# Side-chain replacements in a minibinder against OsmY

The target was the osmotically-inducible protein OsmY from Paraburkholderia.

Target sequence: MPTDASAQSQSIAASPARNRPDSELVRDVRRALARTPNLHSTAIHVQARRGVVTLTGWVPQRAQVQRAGSVARSVRGVRQVINHLNVRTRGASGH

Starting minibinder sequence: SLIERKIKEWDRLFKKLAKGKNEKKIMEQIEAVLMEIMDLIEAEVDSPREKRKYRRMMLKILRKYIPKLSPEYADEARQIYEYVEKHLN

In silico complex, binder last:
């Protein structure tokens, strides 16, 4: 049942309601990143456009670059992740 | 506006950072507020002129405080300067 008079998420063929609003994707990706163990996400900026998510900002370790990309890709509605995160170890994690 | 209030909050955080107390915690706050500002600009600012205004305000704050920071945090602030230049267009 499409309830999308405002382009909310639905999966009806050829309907614009199939597209999740970019803001909902950003919110869900940001939430998923924040819930991920061993991932410092407060310096990650998330952008979304038509299912393509772009990550920019900093994480304290190289392993977290990969982890953030994988988490973002796992979010429903994300079709592609462009991962432009940089590693910064000085002062970011507070060790 | 909300964006300008967040930029003023960002300015105050850099002022605190320059005092040299709780630097790690304050830098984490600076980064978090930076990302809030970026989110707000993307959601609410359609005008390239207005976006460039906010960019200039933020770069001005960085130029003011970088010379006053300890070397480690000056380096991090320069990385933020490059980030704002690159991603706020």
């Amino acid at each position: 049942m499409p309830t999308d008079a405002s382009a909310q998420s639905q999966s009806i063929a050829a309907s614009p309601a199939r597209n999740r609003p970019d803001s909902e994707l950003v919110r869900d990706v940001r939430r998923a990143l924040a819930r991920t163990p061993n991932l410092h996400s407060t310096a990650i900026h998330v952008q979304a456009r038509r299912g393509v998510v772009t990550l920019t900002g900093w994480v304290p370790q190289r392993a977290q670059v990969q982890r953030a990309g994988s988490v973002a890709r796992s979010v429903r509605g994300v079709r592609q992740v462009i991962n432009h995160l940089n590693v910064r170890t000085r002062g970011a994690s507070g060790h | 506006s909300l964006i300008e209030r967040k930029i003023k909050e960002w300015d105050r955080l850099f002022k605190k950072l320059a005092k040299g107390k709780n630097e790690k915690k304050i830098m984490e706050q600076i980064e978090a507020v930076l990302m809030e500002i970026m989110d707000l600009i993307e959601a609410e600012v359609d005008s390239p002129r207005e976006k460039r205004k906010y960019r200039r305000m933020m770069l001005k704050i960085l130029r003011k405080y970088i010379p006053k920071l300890s070397p480690e945090y000056a380096d991090e602030a320069r990385q933020i300067y490059e980030y704002v230049e690159k991603h706020l267009n």

All structures and effects on binding described here came from computation, not from experiment.

## Round 1: E31H

Binder Glu31, on helix 2, lay against target Ala43 and formed a salt bridge with target Arg88. Replacing it with histidine gave a better predicted binder, and E31H was carried forward.

His31 packed against target Ala43, Trp58 and Arg88. The binder shifted, and its Glu28 gained a salt bridge to target Arg88 and a hydrogen bond to target His40. The ring probably added useful packing while a neighbouring acid took over the charge pairing.

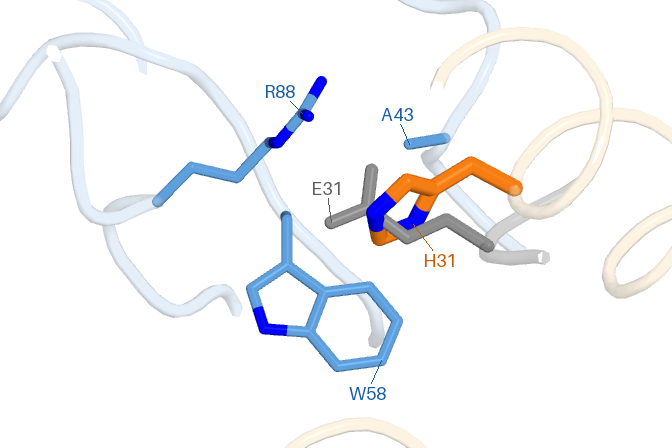
E31H beside target Ala43, Trp58 and Arg88, with the old side chain in gray, the new one in orange and target residues in blue. Throughout, dashed lines are the polar contacts of just the one model drawn; the description keeps to bonds found in a majority of the models.

## Round 2: M35W/E42R/Q79R

On binder helix 2, Met35 touched target Ala43, Ile44, His45 and Trp58, while Glu42 hydrogen-bonded to target His45 and rested on Gln47. Binder Gln79, on helix 4, only grazed target Trp58. With tryptophan at 35 and arginines at 42 and 79, the variant was a better predicted binder and became the best design so far.

Trp35 covered target Ala43, Ile44 and His45 and hydrogen-bonded to the backbone of target Thr42. Binder Arg42 kept the contact with target Gln47. Arg79 lay against target Trp58 and Arg88, despite the latter's like charge, and hydrogen-bonded to the backbone of target Thr89.

The binder shifted again. Its Glu76 gained packing and a hydrogen bond with target Trp58, its His31 traded target Trp58 for Thr42, and its Glu28 lost both interactions from round 1. The new backbone hydrogen bonds may have helped, but no replacement could be credited alone.

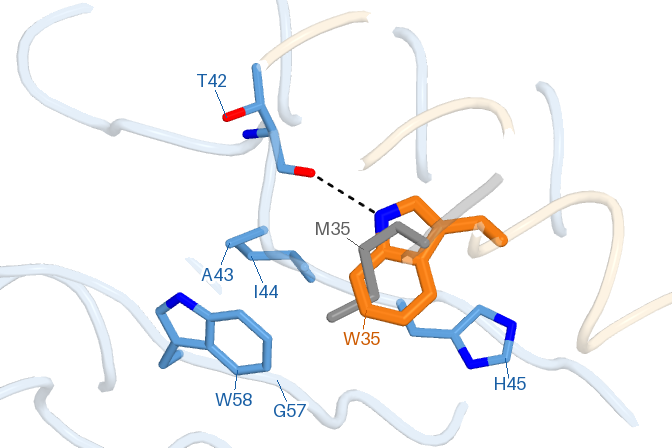
M35W with target Thr42, Ala43, Ile44, His45, Gly57 and Trp58.

## Round 3: H31Y

Binder His31, now resting on target Thr42 and Ala43, was replaced with tyrosine. The result was a much poorer predicted binder than the best design so far.

Tyr31 kept both contacts and reached target Trp58. However, binder Trp35 lost its bond to the target backbone, and binder Glu76 lost its hold on Trp58. The larger ring seemed to gain its contact at the expense of more valuable ones nearby.

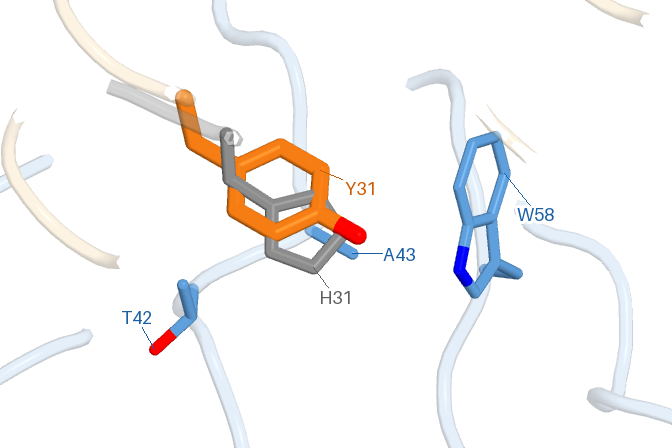
H31Y next to target Thr42, Ala43 and Trp58.

## Round 4: H31S

Serine, small and polar, took the place of binder His31 and its ring against target Thr42 and Ala43. This made a far poorer predicted binder, so histidine stayed.

The variant could not be placed reliably on the target, leaving its contacts unknown. Serine was probably too short to supply the packing that the ring had provided.

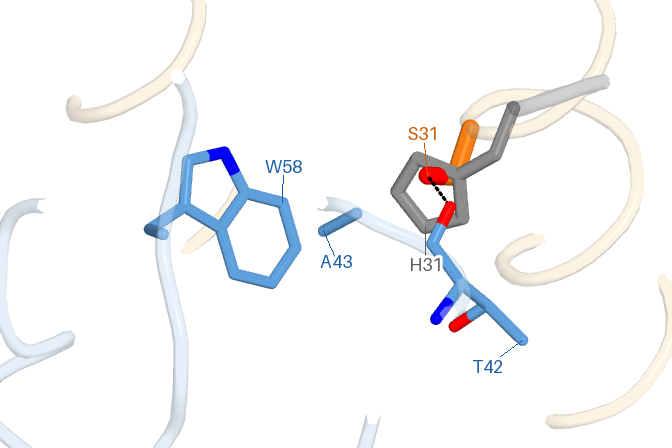
H31S with target Thr42, Ala43 and Trp58.

## Round 5: E28R/M38R/H87R

Arginine replaced binder Glu28 and Met38 on helix 2 and His87 on helix 4. Glu28 had touched target Thr42, while the other two had only brushed target His45 and Thr56, respectively. The combination was a much poorer predicted binder and was dropped.

No dependable model of the complex emerged. Added positive charge may have been unfavorable against this arginine-rich target, although the three effects could not be separated.

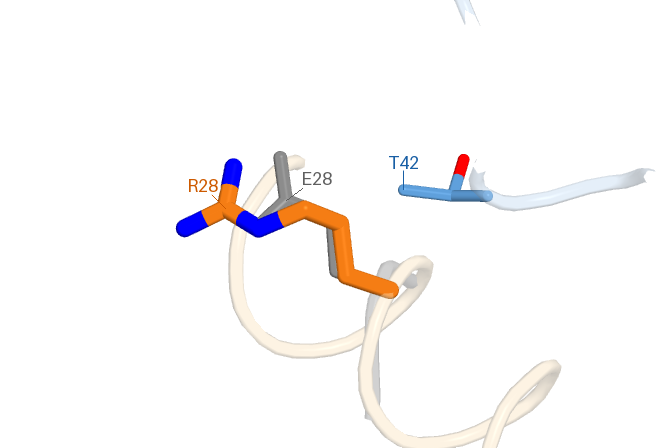
E28R near target Thr42, with the variant overlaid on the earlier design's pose.

## Round 6: H31E

Binder His31, in contact with target Thr42 and Ala43, was returned to the original glutamate. The reversal produced a far poorer predicted binder than the best design so far.

Its position on the target was uncertain, so there was no evidence that the old salt bridge had returned. Taken with tyrosine and serine, glutamate suggested that this position suited a compact, largely uncharged ring.

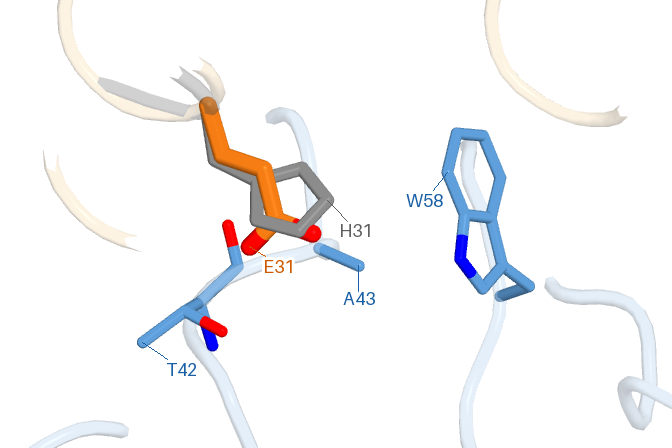
H31E superimposed on the earlier pose, with target Thr42, Ala43 and Trp58.

## Round 7: I80Y

Ile80, on binder helix 4, packed against target Trp58. With tyrosine there, the design was a much poorer predicted binder, and isoleucine was retained.

The prediction did not settle on a trustworthy arrangement. A long aromatic side chain with a polar tip may not have fitted where the compact, nonpolar isoleucine met the target's indole ring.

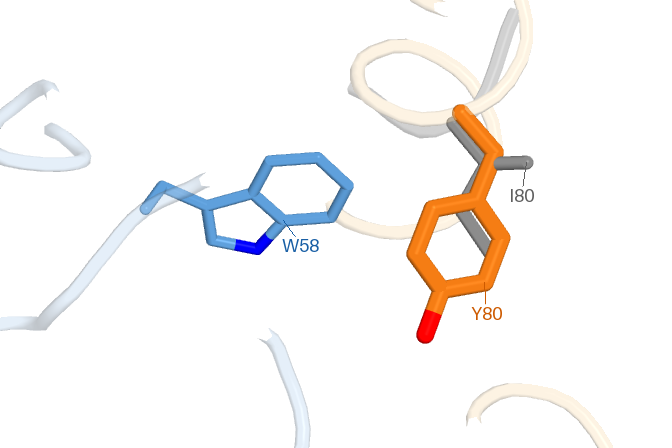
I80Y and target Trp58, with the variant set onto the earlier pose.

## Round 8: R79H

Binder Arg79 lay along target Trp58 and Arg88 and hydrogen-bonded to the backbone of target Thr89. Exchanging it for histidine gave a far poorer predicted binder.

His79 nevertheless kept those contacts, added a hydrogen bond to target Arg88 and removed the close pairing of like charges. The contacts did not explain the result.

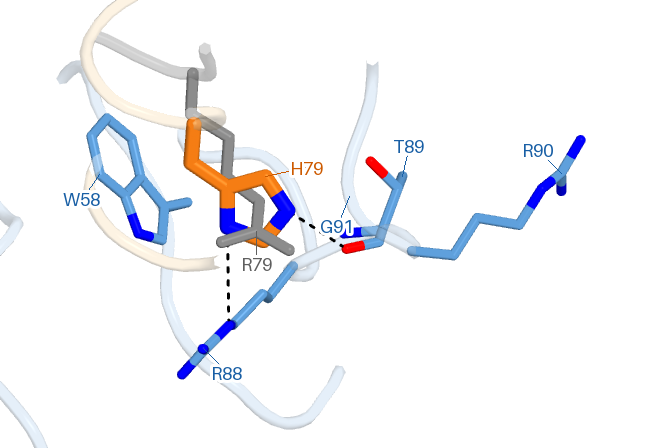
R79H among target Trp58, Arg88, Thr89, Arg90 and Gly91.

## Round 9: R79F

Phenylalanine was tried in place of binder Arg79, which touched target Trp58, Arg88 and the Thr89 backbone. This variant was a poorer predicted binder than the best design so far, and arginine remained.

Phe79 preserved the packing but could not make the backbone hydrogen bond, and binder Arg42 came away from target Gln47. The missing bond was unlikely to be the whole reason, since histidine had kept it and fared worse. Arginine's length and flexibility may have mattered more.

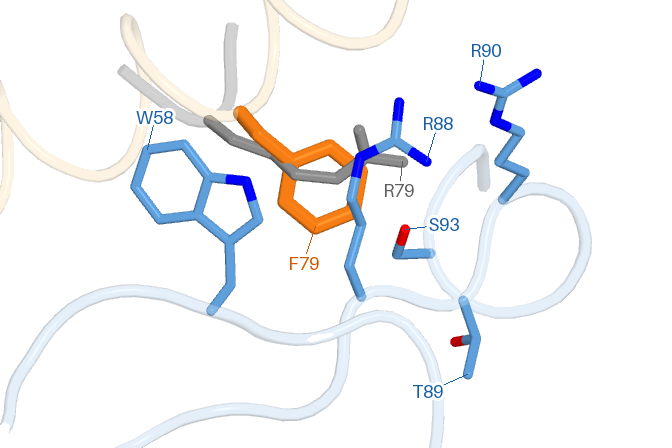
R79F with target Trp58, Arg88, Thr89, Arg90 and Ser93.

## Round 10: E76S

Glu76, on binder helix 4, packed against target Trp58, hydrogen-bonded to it and formed a salt bridge with target Arg88. Shortening it to serine yielded a much poorer predicted binder.

No reliable bound arrangement was found. Serine lacked the charge and probably also the reach to accept a hydrogen bond from the indole nitrogen of Trp58.

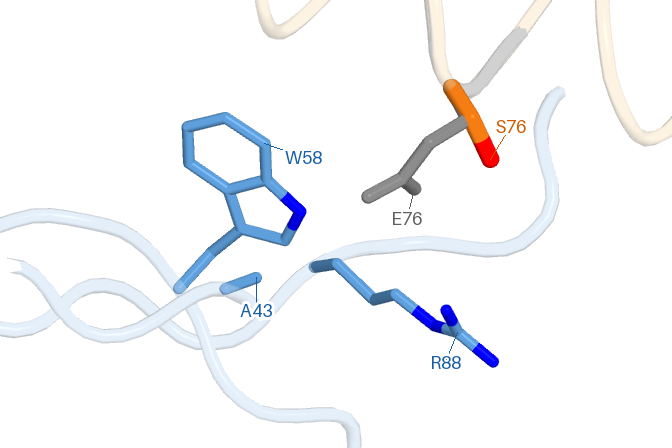
E76S overlaid on the earlier pose, beside target Ala43, Trp58 and Arg88.

## Round 11: W35Q

Binder Trp35 spanned target Ala43, Ile44 and His45 and hydrogen-bonded to the backbone of target Thr42. The glutamine variant was a far poorer predicted binder and was set aside.

Its placement was too uncertain to assign contacts. Glutamine could still have donated a hydrogen bond, but it offered less nonpolar surface than tryptophan or the original methionine, which pointed to packing as a likely need here.

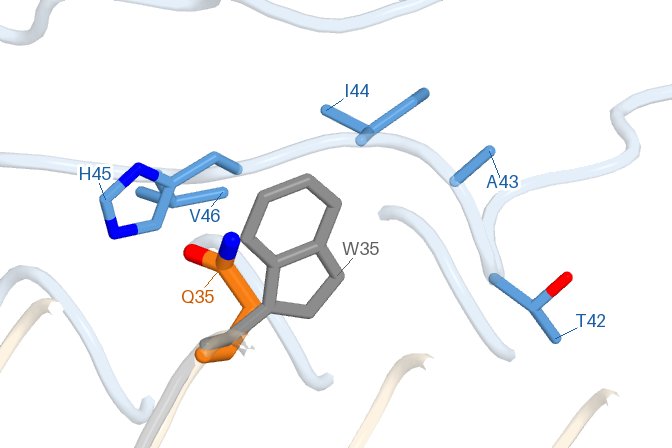
W35Q placed on the earlier pose, with target Thr42, Ala43, Ile44, His45 and Val46.

## Round 12: M38Q

Binder Met38, which made only glancing contact with target His45, was changed to the similarly sized but polar glutamine. A much poorer predicted binder resulted.

Gln38 packed against target His45, but binder Trp35 lost its hydrogen bond to the target Thr42 backbone, and binder Tyr83 lost those to target His45 and Thr56. Methionine may have served mainly to support its neighbours' geometry.

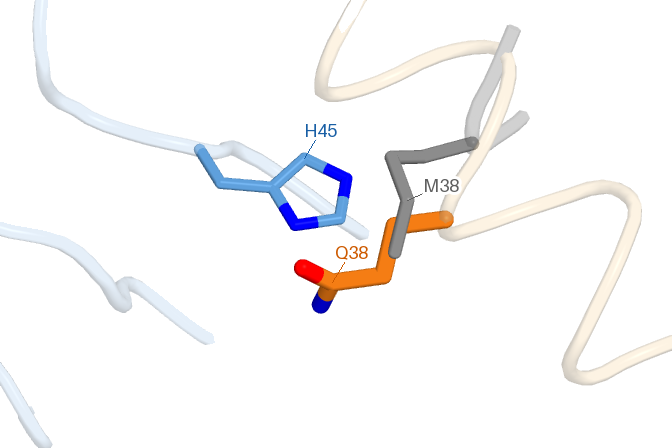
M38Q beside target His45.

## Round 13: E76F

Phenylalanine replaced binder Glu76, the hydrogen-bond partner of target Trp58 and charge partner of target Arg88. The design was a far poorer predicted binder, so glutamate was kept.

The complex could not be modelled with confidence. A ring might in principle have stacked on either target side chain, but bulk apparently did not substitute for the carboxylate's polar interactions.

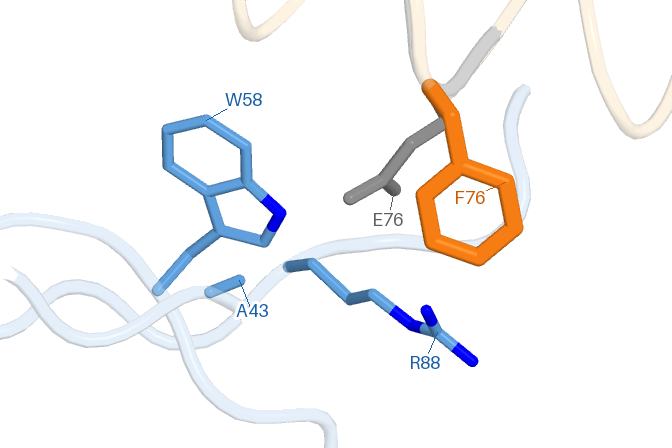
E76F superimposed on the earlier pose, near target Ala43, Trp58 and Arg88.

## Round 14: E28D

Binder Glu28, which leaned on target Thr42, was shortened by one methylene group to aspartate. This was a better predicted binder and became the best design so far.

Asp28 touched the same threonine, so the contacts offered no clear explanation. A shorter acid with less freedom to lose on binding was one possibility.

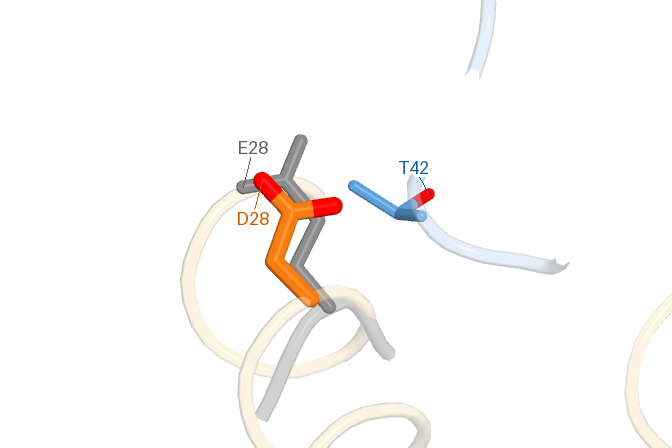
E28D next to target Thr42.

## Round 15: E76L

In the design carrying Asp28, binder Glu76 packed against target Trp58 and hydrogen-bonded to it. Leucine in its place made a much poorer predicted binder.

No convincing placement on the target was obtained. Leucine could offer packing but no side-chain hydrogen bond, and together with serine and phenylalanine it suggested a need for an acceptor with enough reach.

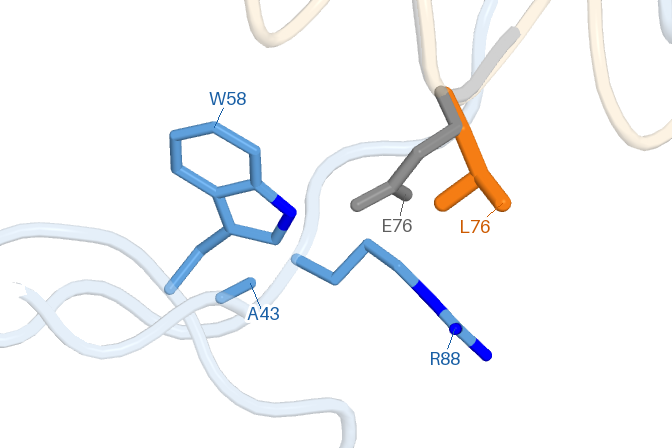
E76L set onto the earlier pose, with target Ala43, Trp58 and Arg88.

## Round 16: D39E/E76D/E82S

Binder Asp39, on helix 2 and hydrogen-bonded to target His45, was lengthened to glutamate. On binder helix 4, Glu76, the partner of target Trp58, was shortened to aspartate, and Glu82, which had no consistent target contact, became serine. The variant was a far poorer predicted binder and was not kept.

Its binding geometry remained unresolved. Both contacting acids kept their charge, so altered reach may have mattered, but an effect of E82S could not be excluded.

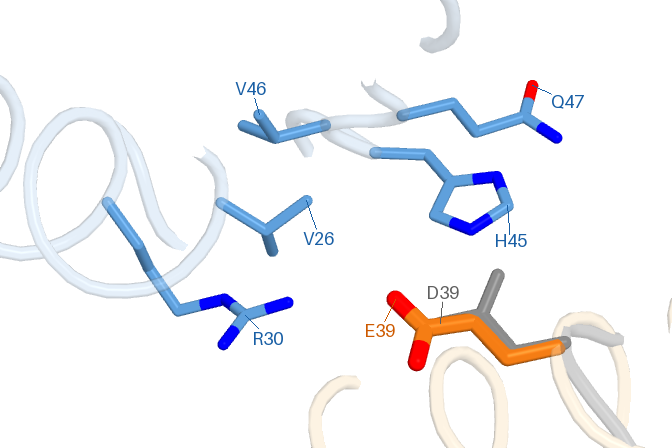
D39E overlaid on the earlier pose, with target Val26, Arg30, His45, Val46 and Gln47.

## Round 17: R78P/I80W/Y83N

On binder helix 4, Arg78 became proline, Ile80 tryptophan and Tyr83 asparagine. Arg78 had no lasting target contact, and Ile80 touched target Trp58. Tyr83 lay across target Thr56, Gly57 and Trp58 and hydrogen-bonded to target His45 and Thr56. Together the replacements gave a much poorer predicted binder.

There was no reliable complex to inspect. Proline may have disrupted the helix, tryptophan may have crowded the interface, and asparagine probably could not cover the tyrosine's surface. None was tested alone.

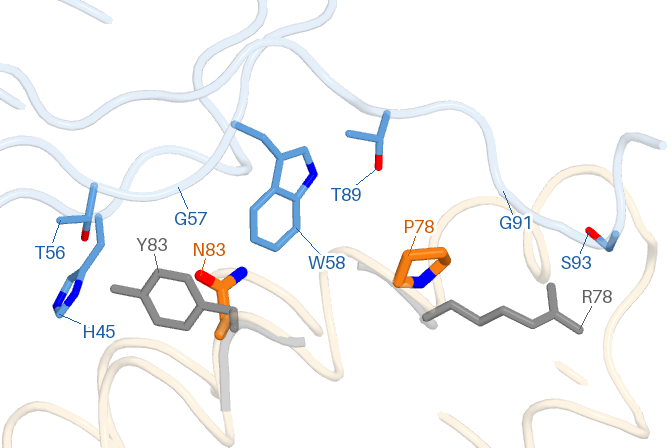
Y83N and R78P placed on the earlier pose, with target His45, Thr56, Gly57, Trp58, Thr89, Gly91 and Ser93.

## The design with E28D/E31H/M35W/E42R/Q79R

The best design overall came from round 14 and included the replacements from rounds 1 and 2. It was a far better predicted binder than the starting design, and its interface was modelled with confidence.

Final sequence: SLIERKIKEWDRLFKKLAKGKNEKKIMDQIHAVLWEIMDLIRAEVDSPREKRKYRRMMLKILRKYIPKLSPEYADEARRIYEYVEKHLN

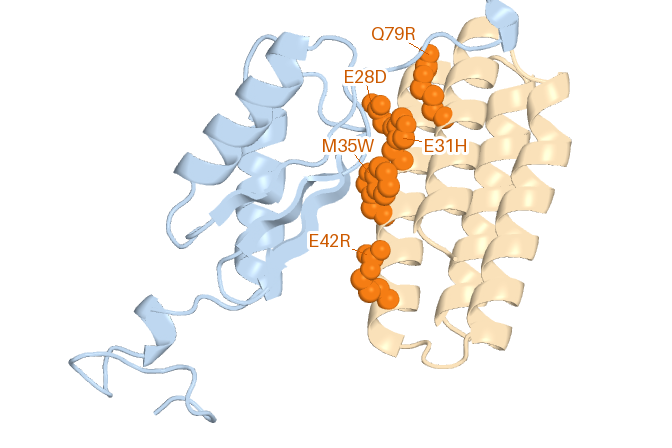
The whole final complex, with the target in pale blue, the binder in pale orange and side chains that differ from the start as orange spheres.

## What the predictions favored against OsmY

The predictions favored two binder helices covering target Thr42 to His45 and Thr56 to Trp58, and reaching Arg88 and Thr89.

On binder helix 2, they favored a short acid at 28 and a compact histidine ring at 31, both against target Thr42. Position 35 suited tryptophan, which in the final model packed against target Ala43, Ile44, His45 and Trp58 and hydrogen-bonded to the Thr42 and Ile44 backbone. Nonpolar methionine was preferred at 38. Binder Asp39 supplied a hydrogen bond to target His45, though neither it nor binder Arg42 was tested alone.

On binder helix 4, the favored side chains gathered around target Trp58: glutamate at 76 to accept a hydrogen bond, a long arginine at 79 and a compact isoleucine at 80. Tyrosine at 83, never changed alone, added both packing and hydrogen bonds.

The predictions argued against tyrosine, serine or glutamate at 31, glutamine at 35 or 38, short or nonpolar side chains at 76, and rings at 79 or 80. Combinations that added arginines at 28, 38 and 87, swapped the acid lengths at 39 and 76, or put proline in helix 4 also fared badly. An added contact was no guarantee of better predicted binding, particularly when neighbouring hydrogen bonds were lost.